Shaping a nanobody against a pectinesterase inhibitor domain

The target is a pectinesterase inhibitor domain-containing protein from the Brassicaceae, and the sequence used may be just one domain of it. The binder is a 121-residue nanobody.

Target sequence: MKGLASISLDATTKKFNVTLTYYISVLKNVRGRVDFERYGTCIEEYGAAVDRFLPAVKADLKAKKYPEAMSEMKDVVAKPGYCEDQFAGESPVTARNKAVHDIADMTADIIKTL

Starting nanobody: DVQLQESGGGSVQAGGSLTLSCTASGLTFGGYSLGWYRQAPGKERELIATIFRGGRPVYKDSVQGRFIITRDNTGDNTKSTVTLQMNRLKPEDTAVYYCNTFDRATARMTWGQGTRVTVSS

Co-folded model of the target and the binder:
Amino acid sequence: MKGLASISLDATTKKFNVTLTYYISVLKNVRGRVDFERYGTCIEEYGAAVDRFLPAVKADLKAKKYPEAMSEMKDVVAKPGYCEDQFAGESPVTARNKAVHDIADMTADIIKTL
Amino acid sequence: DVQLQESGGGSVQAGGSLTLSCTASGLTFGGYSLGWYRQAPGKERELIATIFRGGRPVYKDSVQGRFIITRDNTGDNTKSTVTLQMNRLKPEDTAVYYCNTFDRATARMTWGQGTRVTVSS
């Protein structure tokens, strides 16, 4: 039976994947250096979460390594902000990044209770 | 300055395979995207595939599943080699293929001289 942290982590992982897929689709059609750099950064940050940090959180929660899981989860929580920062206050993706941040932050809050 | 050296172009029958290679040197630390664009006669140059420093590829839909981009970085991150394996080639893939890099430290997109790929029916 999955605990609350595992359920929340799965939802966060799904949200990261969906959002990453969206940024990839946008990048395919950008024409300028600035947008290529912006969305490219978003893809790298969200991709790192999907490929490396979220799987590590999952493995560490299963192993009951809670300090390690929390450290990795803090890295995950930061990724949407790194993407958002590339737009220098003119982001067309603020709502997307906030939604991902908020669910990741909730997962971090749950892990903190363990 | 970034320098790009391409190889692997040529002529092949439809259904065949070719491998393009590009070595980028002079990259600044923190390496960015390396990729391939192509330009067919009378068409705009289009992104075919790019690969980010972390190894994540992005493909144009028309080549997804047929082309495979891979990247091999040196230990000091000043050189990278990107490879485009092109399988099940079609006459529509005939174009000049350009290696490309974006270097965020210098804010420059750099292009190779291009390598011609011809696919005969």

The site is a mostly helical surface between target Leu20 and Asp51, mixing hydrophobic and charged side chains. Numbering is sequential along each chain and follows no antibody scheme. Every structure here is computed, as is every verdict on whether binding rises, falls or holds, and nothing is measured. Each candidate is built on and compared with the best design so far, called the parent. Replacements always refer to the binder.

1. What comes of T50L/R104I, which puts aliphatic side chains into the CDR2 and CDR3 loops? The candidate is a poorer predicted binder than the starting nanobody. Neither can be placed reliably on the target, so contacts offer no explanation, and the starting design remains the parent.

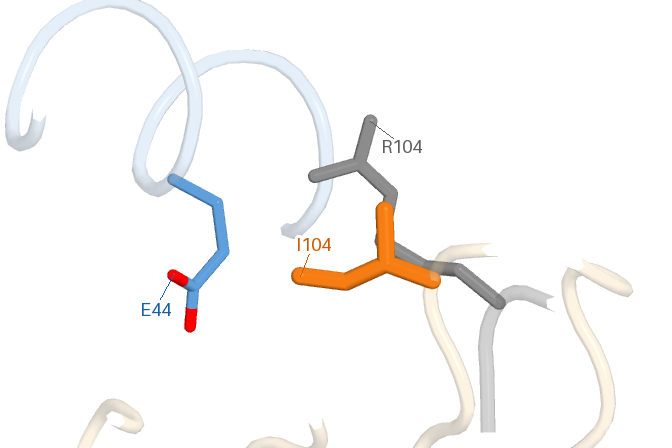
R104I near target Glu44, with the old binder overlaid on the new pose, the old side chain in gray, the new in orange and the target in blue. Each close-up shows one of several predicted models, with close polar atoms joined by dashes; the text follows the consensus of the predictions, so the two can differ.

2. How does R53G/Y59G, removing two large CDR2 side chains, affect things? Computed binding goes down. Glycine adds backbone freedom and offers little surface for packing, but with the binding mode still uncertain, neither replacement can be blamed.

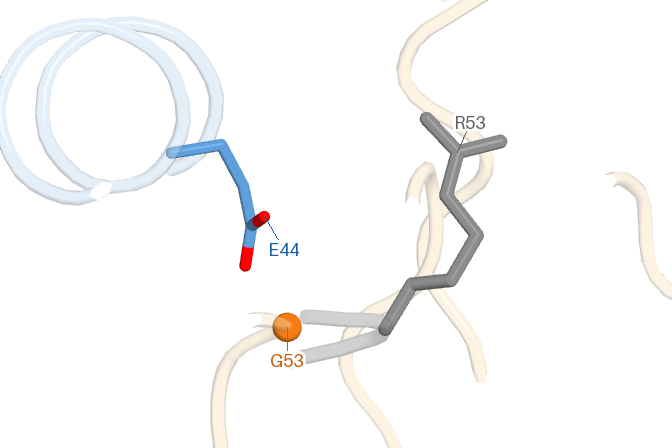
R53G beside target Glu44.

3. What about R53S/M109E, in CDR2 and CDR3? This candidate is expected to be a stronger binder, and it becomes the parent. A credible pose emerges, in which binder Ser53 hydrogen-bonds to target Glu44, while binder Glu109 lies against target Arg33 and forms a salt bridge with it. Both pairings make chemical sense, and either or both could account for the gain.

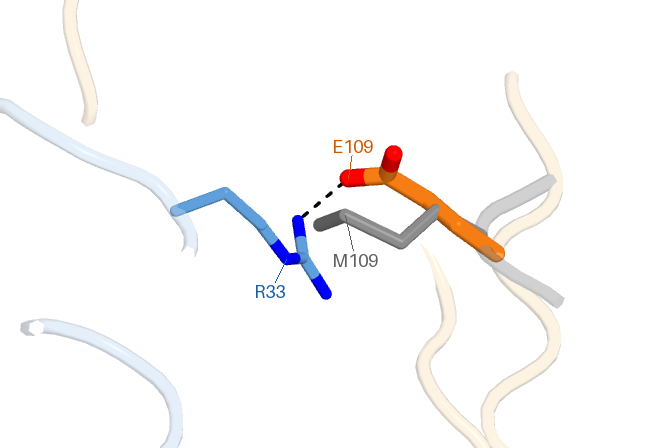
M109E with target Arg33, the old binder superimposed on the new pose.

4. Does R56E/F102Y, a CDR2 charge reversal plus an extra hydroxyl in CDR3, change the picture? It is predicted to bind worse, and the pose becomes uncertain. In the parent, binder Arg56 rests on target Leu20 and pairs with Asp51, and binder Phe102 lies against target Arg33 and Glu37. Glutamate may be repelled by Asp51, though the tyrosine could also contribute.

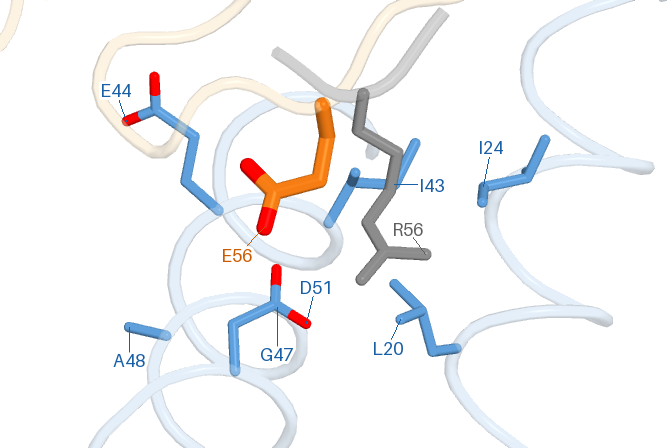
R56E amid target Leu20, Ile43, Glu44 and Asp51.

5. How do the neighboring CDR2 replacements F52Y/S53P fare? The candidate is inferior by the score and has no dependable pose. The parent's Phe52 nestles among target Leu27, Gly40, Ile43 and Glu44, a partly hydrophobic patch where a hydroxyl may be awkward. Proline also cannot donate the hydrogen bond that Ser53 gives target Glu44, so there are two plausible causes.

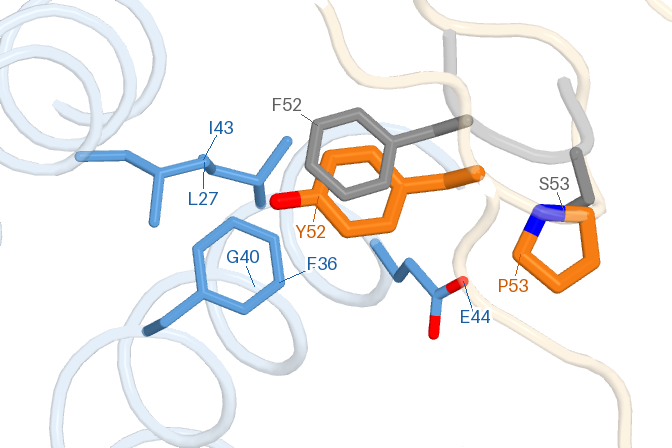
F52Y/S53P with target Leu27, Phe36, Gly40, Ile43 and Glu44.

6. What happens when S53G/E109D shortens one side chain each in CDR2 and CDR3? Computed binding stays about level, and the parent is kept. Binder Gly53 hydrogen-bonds to target Glu44 through its backbone. Binder Asp109 gives up packing on target Arg33 but keeps the salt bridge, and binder Tyr37 adds a hydrogen bond to that arginine. Shorter residues seem adequate when the polar links survive.

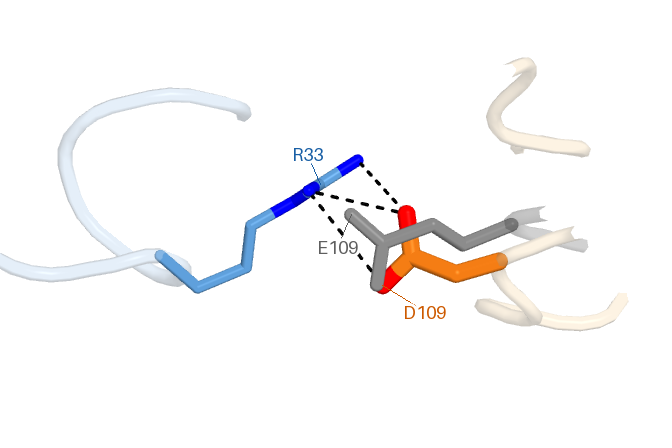
E109D beside target Arg33.

7. Where does T50S/R56L, both in CDR2, lead? To a candidate roughly equal by the score, which is not carried forward. Binder Ser50 packs against target Phe36, which threonine only grazes. Binder Leu56 leaves target Leu20 and Asp51 for Ile43 and Glu44, bonding to the latter through its backbone. Binder Phe52 trades target Leu27 for Glu37, and binder Asp61 loses a salt bridge to target Lys28. The new contacts apparently offset the losses, so the Asp51 salt bridge looks dispensable.

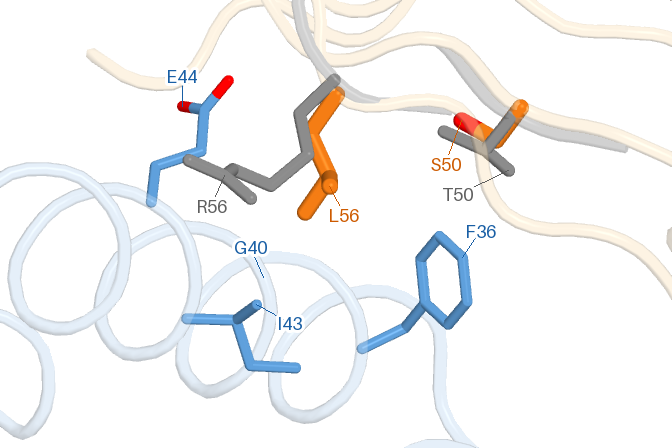
T50S/R56L with target Phe36, Gly40, Ile43 and Glu44, the old binder overlaid on the new pose.

8. And T50K/F102I, with lysine in CDR2 and isoleucine in CDR3? This is a far poorer predicted binder, with no trustworthy pose. A long, charged side chain may fit badly where Thr50 skims target Phe36, and isoleucine lacks the flat ring that Phe102 lays against target Arg33 and Glu37. The two effects cannot be separated.

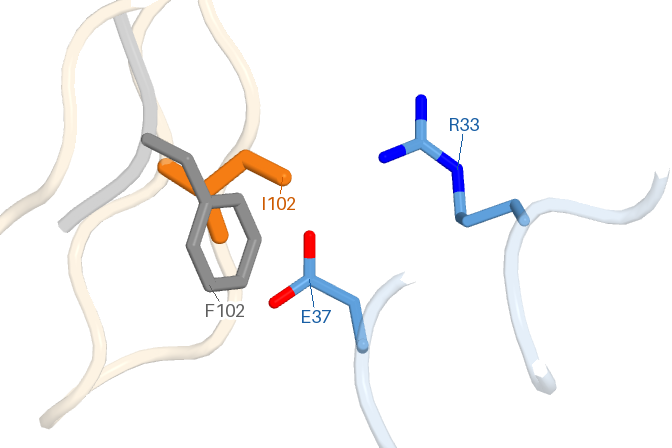
F102I near target Arg33 and Glu37.

9. Does G31S in CDR1 make a difference? Predicted binding is essentially unchanged, so the parent stays. Neither glycine nor serine makes lasting contact with the target, which probably explains the indifference.

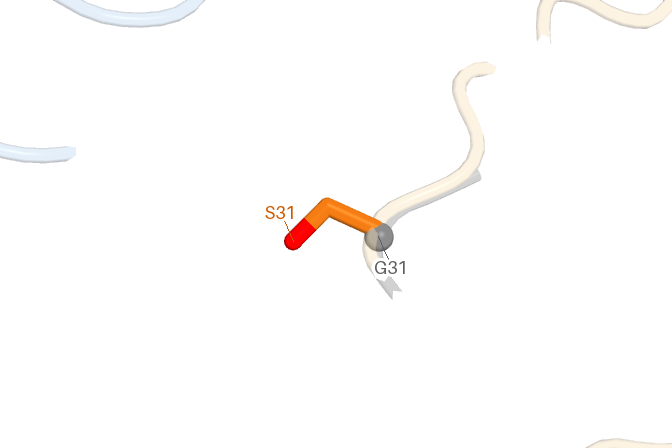
G31S with the old binder overlaid on the new pose and no target residue near enough to draw.

10. What follows from Y59Q/E109Y, which takes a tyrosine out of CDR2 and puts one into CDR3? Computed binding goes up sharply, making this the new parent. Binder Tyr109 gives up the salt bridge but lies across target Arg33 and Glu37, hydrogen-bonding to the latter. Binder Gln59, like the tyrosine before it, only brushes target Lys28. Elsewhere, binder Lys60 bonds to the backbone of target Val30, and binder Arg104 gains a hydrogen bond and salt bridge to target Glu37, while the binder's Asp61 loses its Lys28 salt bridge and its Phe102 leaves Arg33. The whole interface adjusts, and neither replacement can claim the gain alone.

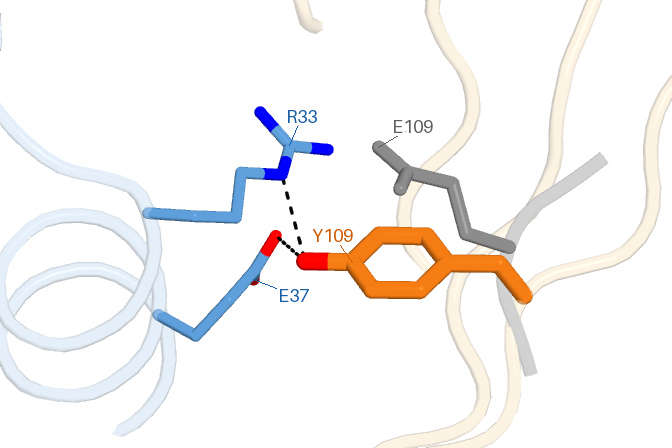
E109Y with target Arg33 and Glu37.

11. What does R104F do in CDR3? The candidate is predicted to bind better and takes over as parent. Binder Phe104 sacrifices arginine's polar links to target Glu37 but still covers Gly40, Thr41 and Glu44. Glycine leaves an open patch on a helix, which plausibly suits a flat ring. Binder Lys60 now packs on target Lys28, and binder Asp61 hydrogen-bonds to the Lys28 backbone and to Asn29, although binder Thr50 slips off target Phe36.

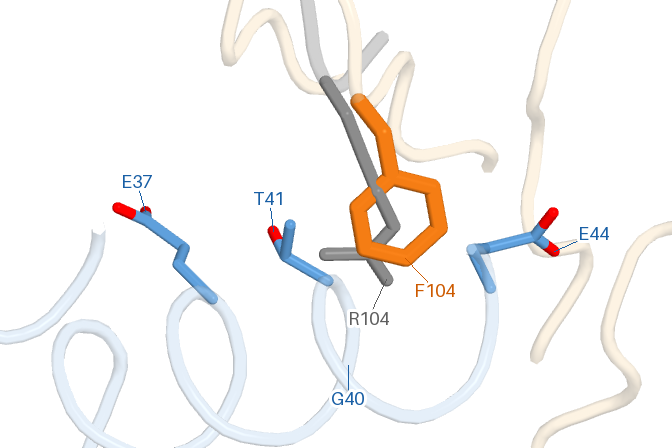
R104F with target Glu37, Gly40, Thr41 and Glu44.

12. How does F52W/G54Y, enlarging two CDR2 residues, turn out? It is expected to be a weaker binder. The nanobody adopts a different pose: its Trp52 leaves the Leu27 and Ile43 patch for target Gly81, Tyr82 and Asp85. Its Tyr54 meets target Val77, Ala78 and His101, whereas glycine just skirts Asp51. The added bulk may not fit the original site.

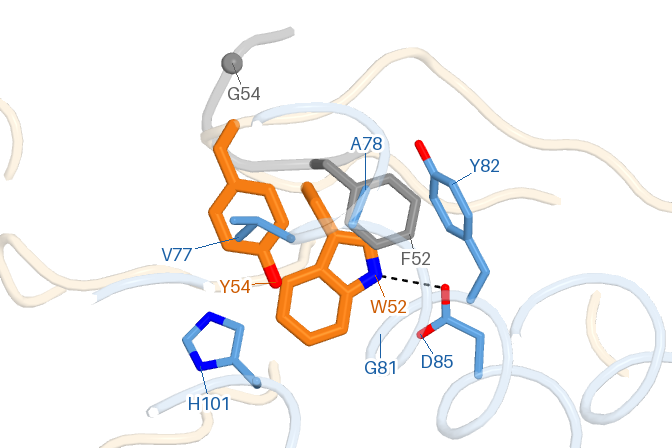
F52W/G54Y with target Val77, Ala78, Gly81, Tyr82, Asp85 and His101, the old binder overlaid on the new pose.

13. What is the effect of F29S/Y109E, in CDR1 and CDR3? Computed binding holds about steady, and the parent is retained. Binder position 29 has no persistent target contact either way. Binder Glu109 exchanges tyrosine's packing and hydrogen bond for a salt bridge to target Arg33, binder Phe104 picks up target Phe36, and binder Asp61 loses its bonds to target Lys28 and Asn29. This hints that Tyr109 is not the sole source of the gain in candidate 10.

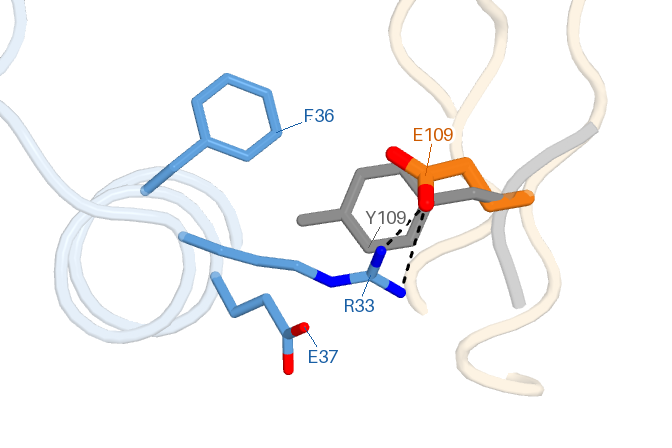
Y109E with target Arg33, Phe36 and Glu37.

14. How about G31N/F104K, again in CDR1 and CDR3? The candidate is predicted to bind much worse. Binder Asn31 loses glycine's faint touch on target Glu44. Binder Lys104 keeps Glu44 and forms a salt bridge with target Glu45, but leaves Gly40 and Thr41 uncovered. That lost packing is the likelier cause, although asparagine is not ruled out.

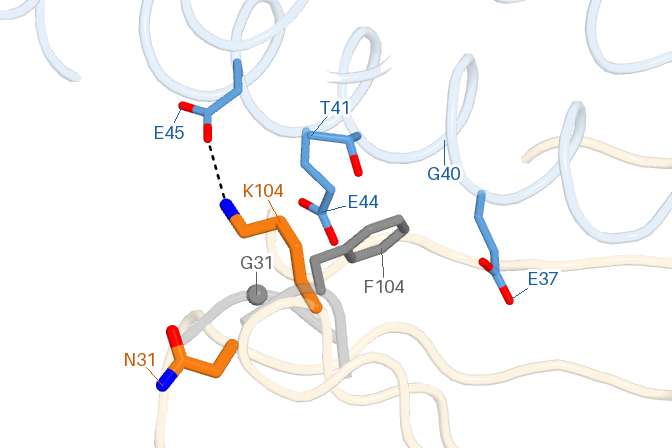
G31N/F104K with target Glu37, Gly40, Thr41, Glu44 and Glu45.

15. What results from V58I/Y109L, two aliphatic replacements in CDR2 and CDR3? It is markedly inferior by the score. Binder Ile58 keeps valine's contacts with target Leu27 and Lys28 and adds Ile24. Binder Leu109, however, holds on to neither target Arg33 nor Glu37, and binder Asp61 loses its bonds to target Lys28 and Asn29. Leucine has no polar group for those charged partners, making it the likelier, though unproven, culprit.

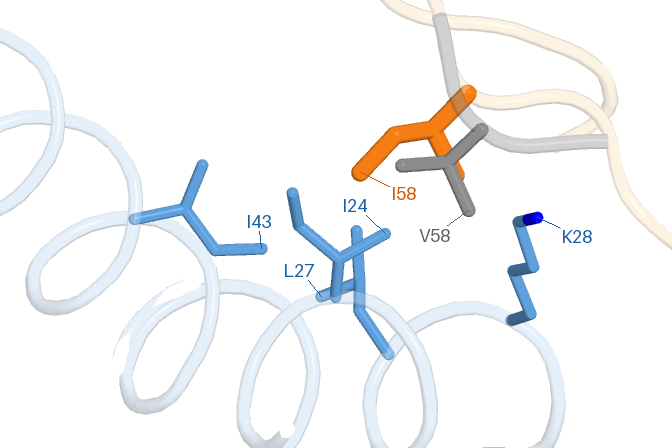
V58I with target Ile24, Leu27, Lys28 and Ile43.

16. Does Q59F alone, in CDR2, matter? Computed binding drops steeply. Both side chains hardly reach target Lys28, so direct contacts do not explain it. Next door, binder Lys60 loses its bond to the target Leu27 backbone and its packing on Lys28, and binder Asp61 loses its backbone bond to Lys28. Position 59 may influence how this framework stretch sits, which would also fit the gain when glutamine displaces tyrosine in candidate 10.

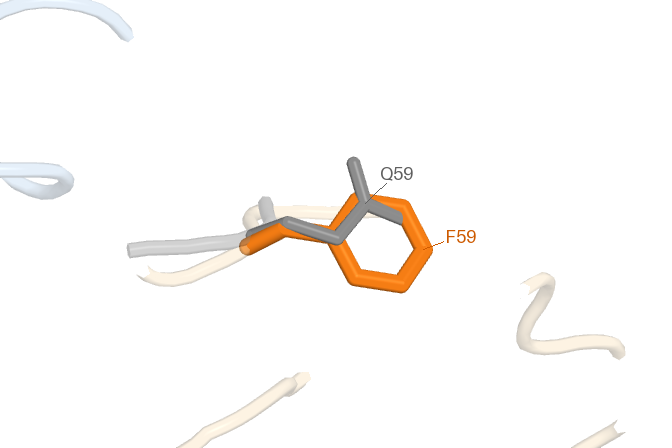
Q59F, with no target residue close enough to be drawn.

17. What does F104L in CDR3 bring? A much weaker binder is expected. Binder Leu104 still touches target Thr41 and Glu44 but misses Gly40. Binder Asp61 also loses its backbone bond to target Lys28, while binder Thr50 regains target Phe36. Hydrophobicity alone seems insufficient: phenylalanine and arginine, both with flat ends, cover Gly40, whereas leucine and lysine do not.

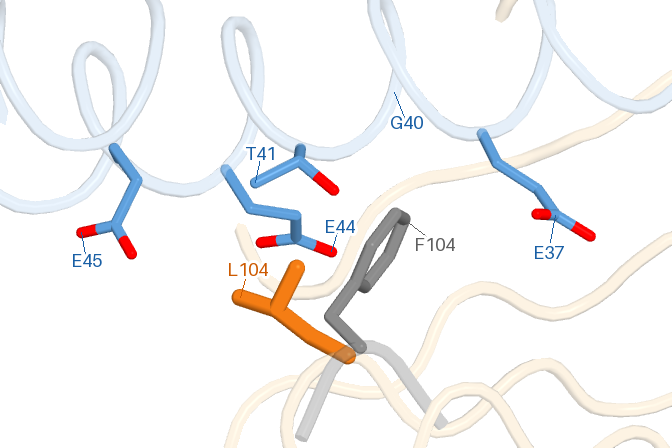
F104L with target Glu37, Gly40, Thr41, Glu44 and Glu45.

18. What happens with F52E/Q59W in CDR2? This is a far poorer predicted binder, and its pose changes. Binder Glu52 abandons the Leu27 and Ile43 patch for target Ala78, Gly81 and Tyr82, ending up near the like charge of Asp85. Binder Trp59 loses even the slight contact with target Lys28. Charge at a hydrophobic anchor and a ring at position 59 could both contribute.

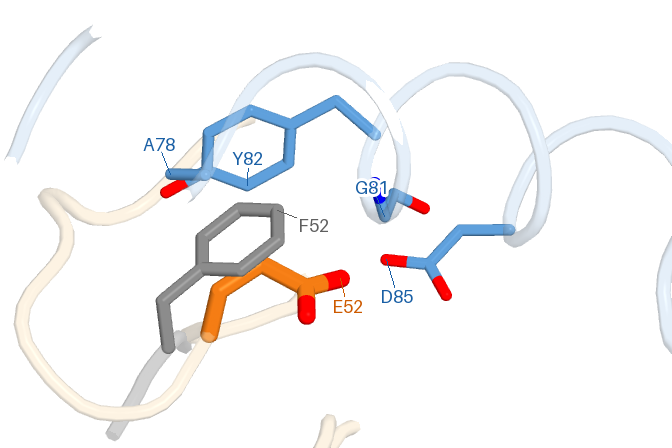
F52E with target Ala78, Gly81, Tyr82 and Asp85, the old binder overlaid on the new pose.

The best design overall is candidate 11, which carries R53S/Y59Q/R104F/M109Y. It is predicted to bind far better than the starting nanobody, and its modelled interface is confident.

Final sequence: DVQLQESGGGSVQAGGSLTLSCTASGLTFGGYSLGWYRQAPGKERELIATIFSGGRPVQKDSVQGRFIITRDNTGDNTKSTVTLQMNRLKPEDTAVYYCNTFDFATARYTWGQGTRVTVSS

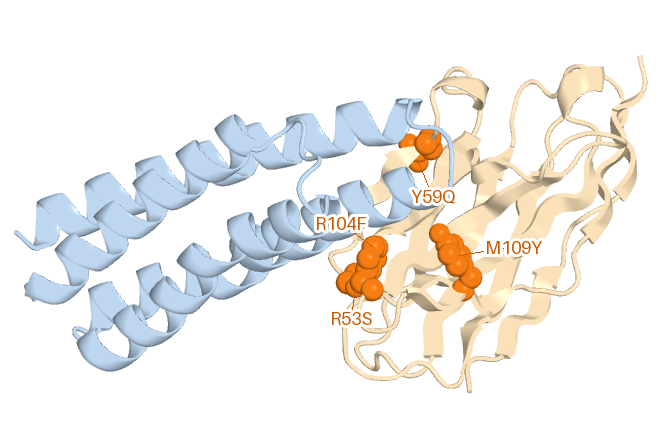
The final complex, with the target in pale blue, the binder in pale orange and side chains that differ from the start as orange spheres.

So what does this target want? The predictions favor flat aromatic rings along its helical face: binder Phe52 among target Leu27, Gly40 and Ile43, binder Phe102 on target Phe36 and Glu37, and binder Phe104 over target Gly40, Thr41 and Glu44. The evidence is cleanest at 104, since 52 and 102 change only alongside other positions. Binder Leu47 and Val58 add hydrophobic contact with target Phe36 and Leu27, respectively.

Around that core, they favor a small residue at binder position 53 that can hydrogen-bond to target Glu44, and a tyrosine or acid at 109 to engage target Arg33. Binder Arg56 pairs with target Asp51, though a leucine variant scores similarly. Glutamine is preferred at 59, beside the framework Lys60 and Asp61 that hold the target from Leu27 to Val30.

The predictions argue against phenylalanine at 59 and leucine at 104. From paired replacements, they more tentatively discourage lysine at 50 or 104, proline at 53, glutamate at 56, leucine at 109, and bulk or charge at 52. An extra salt bridge is no assurance of better computed binding when it comes at the cost of ring packing.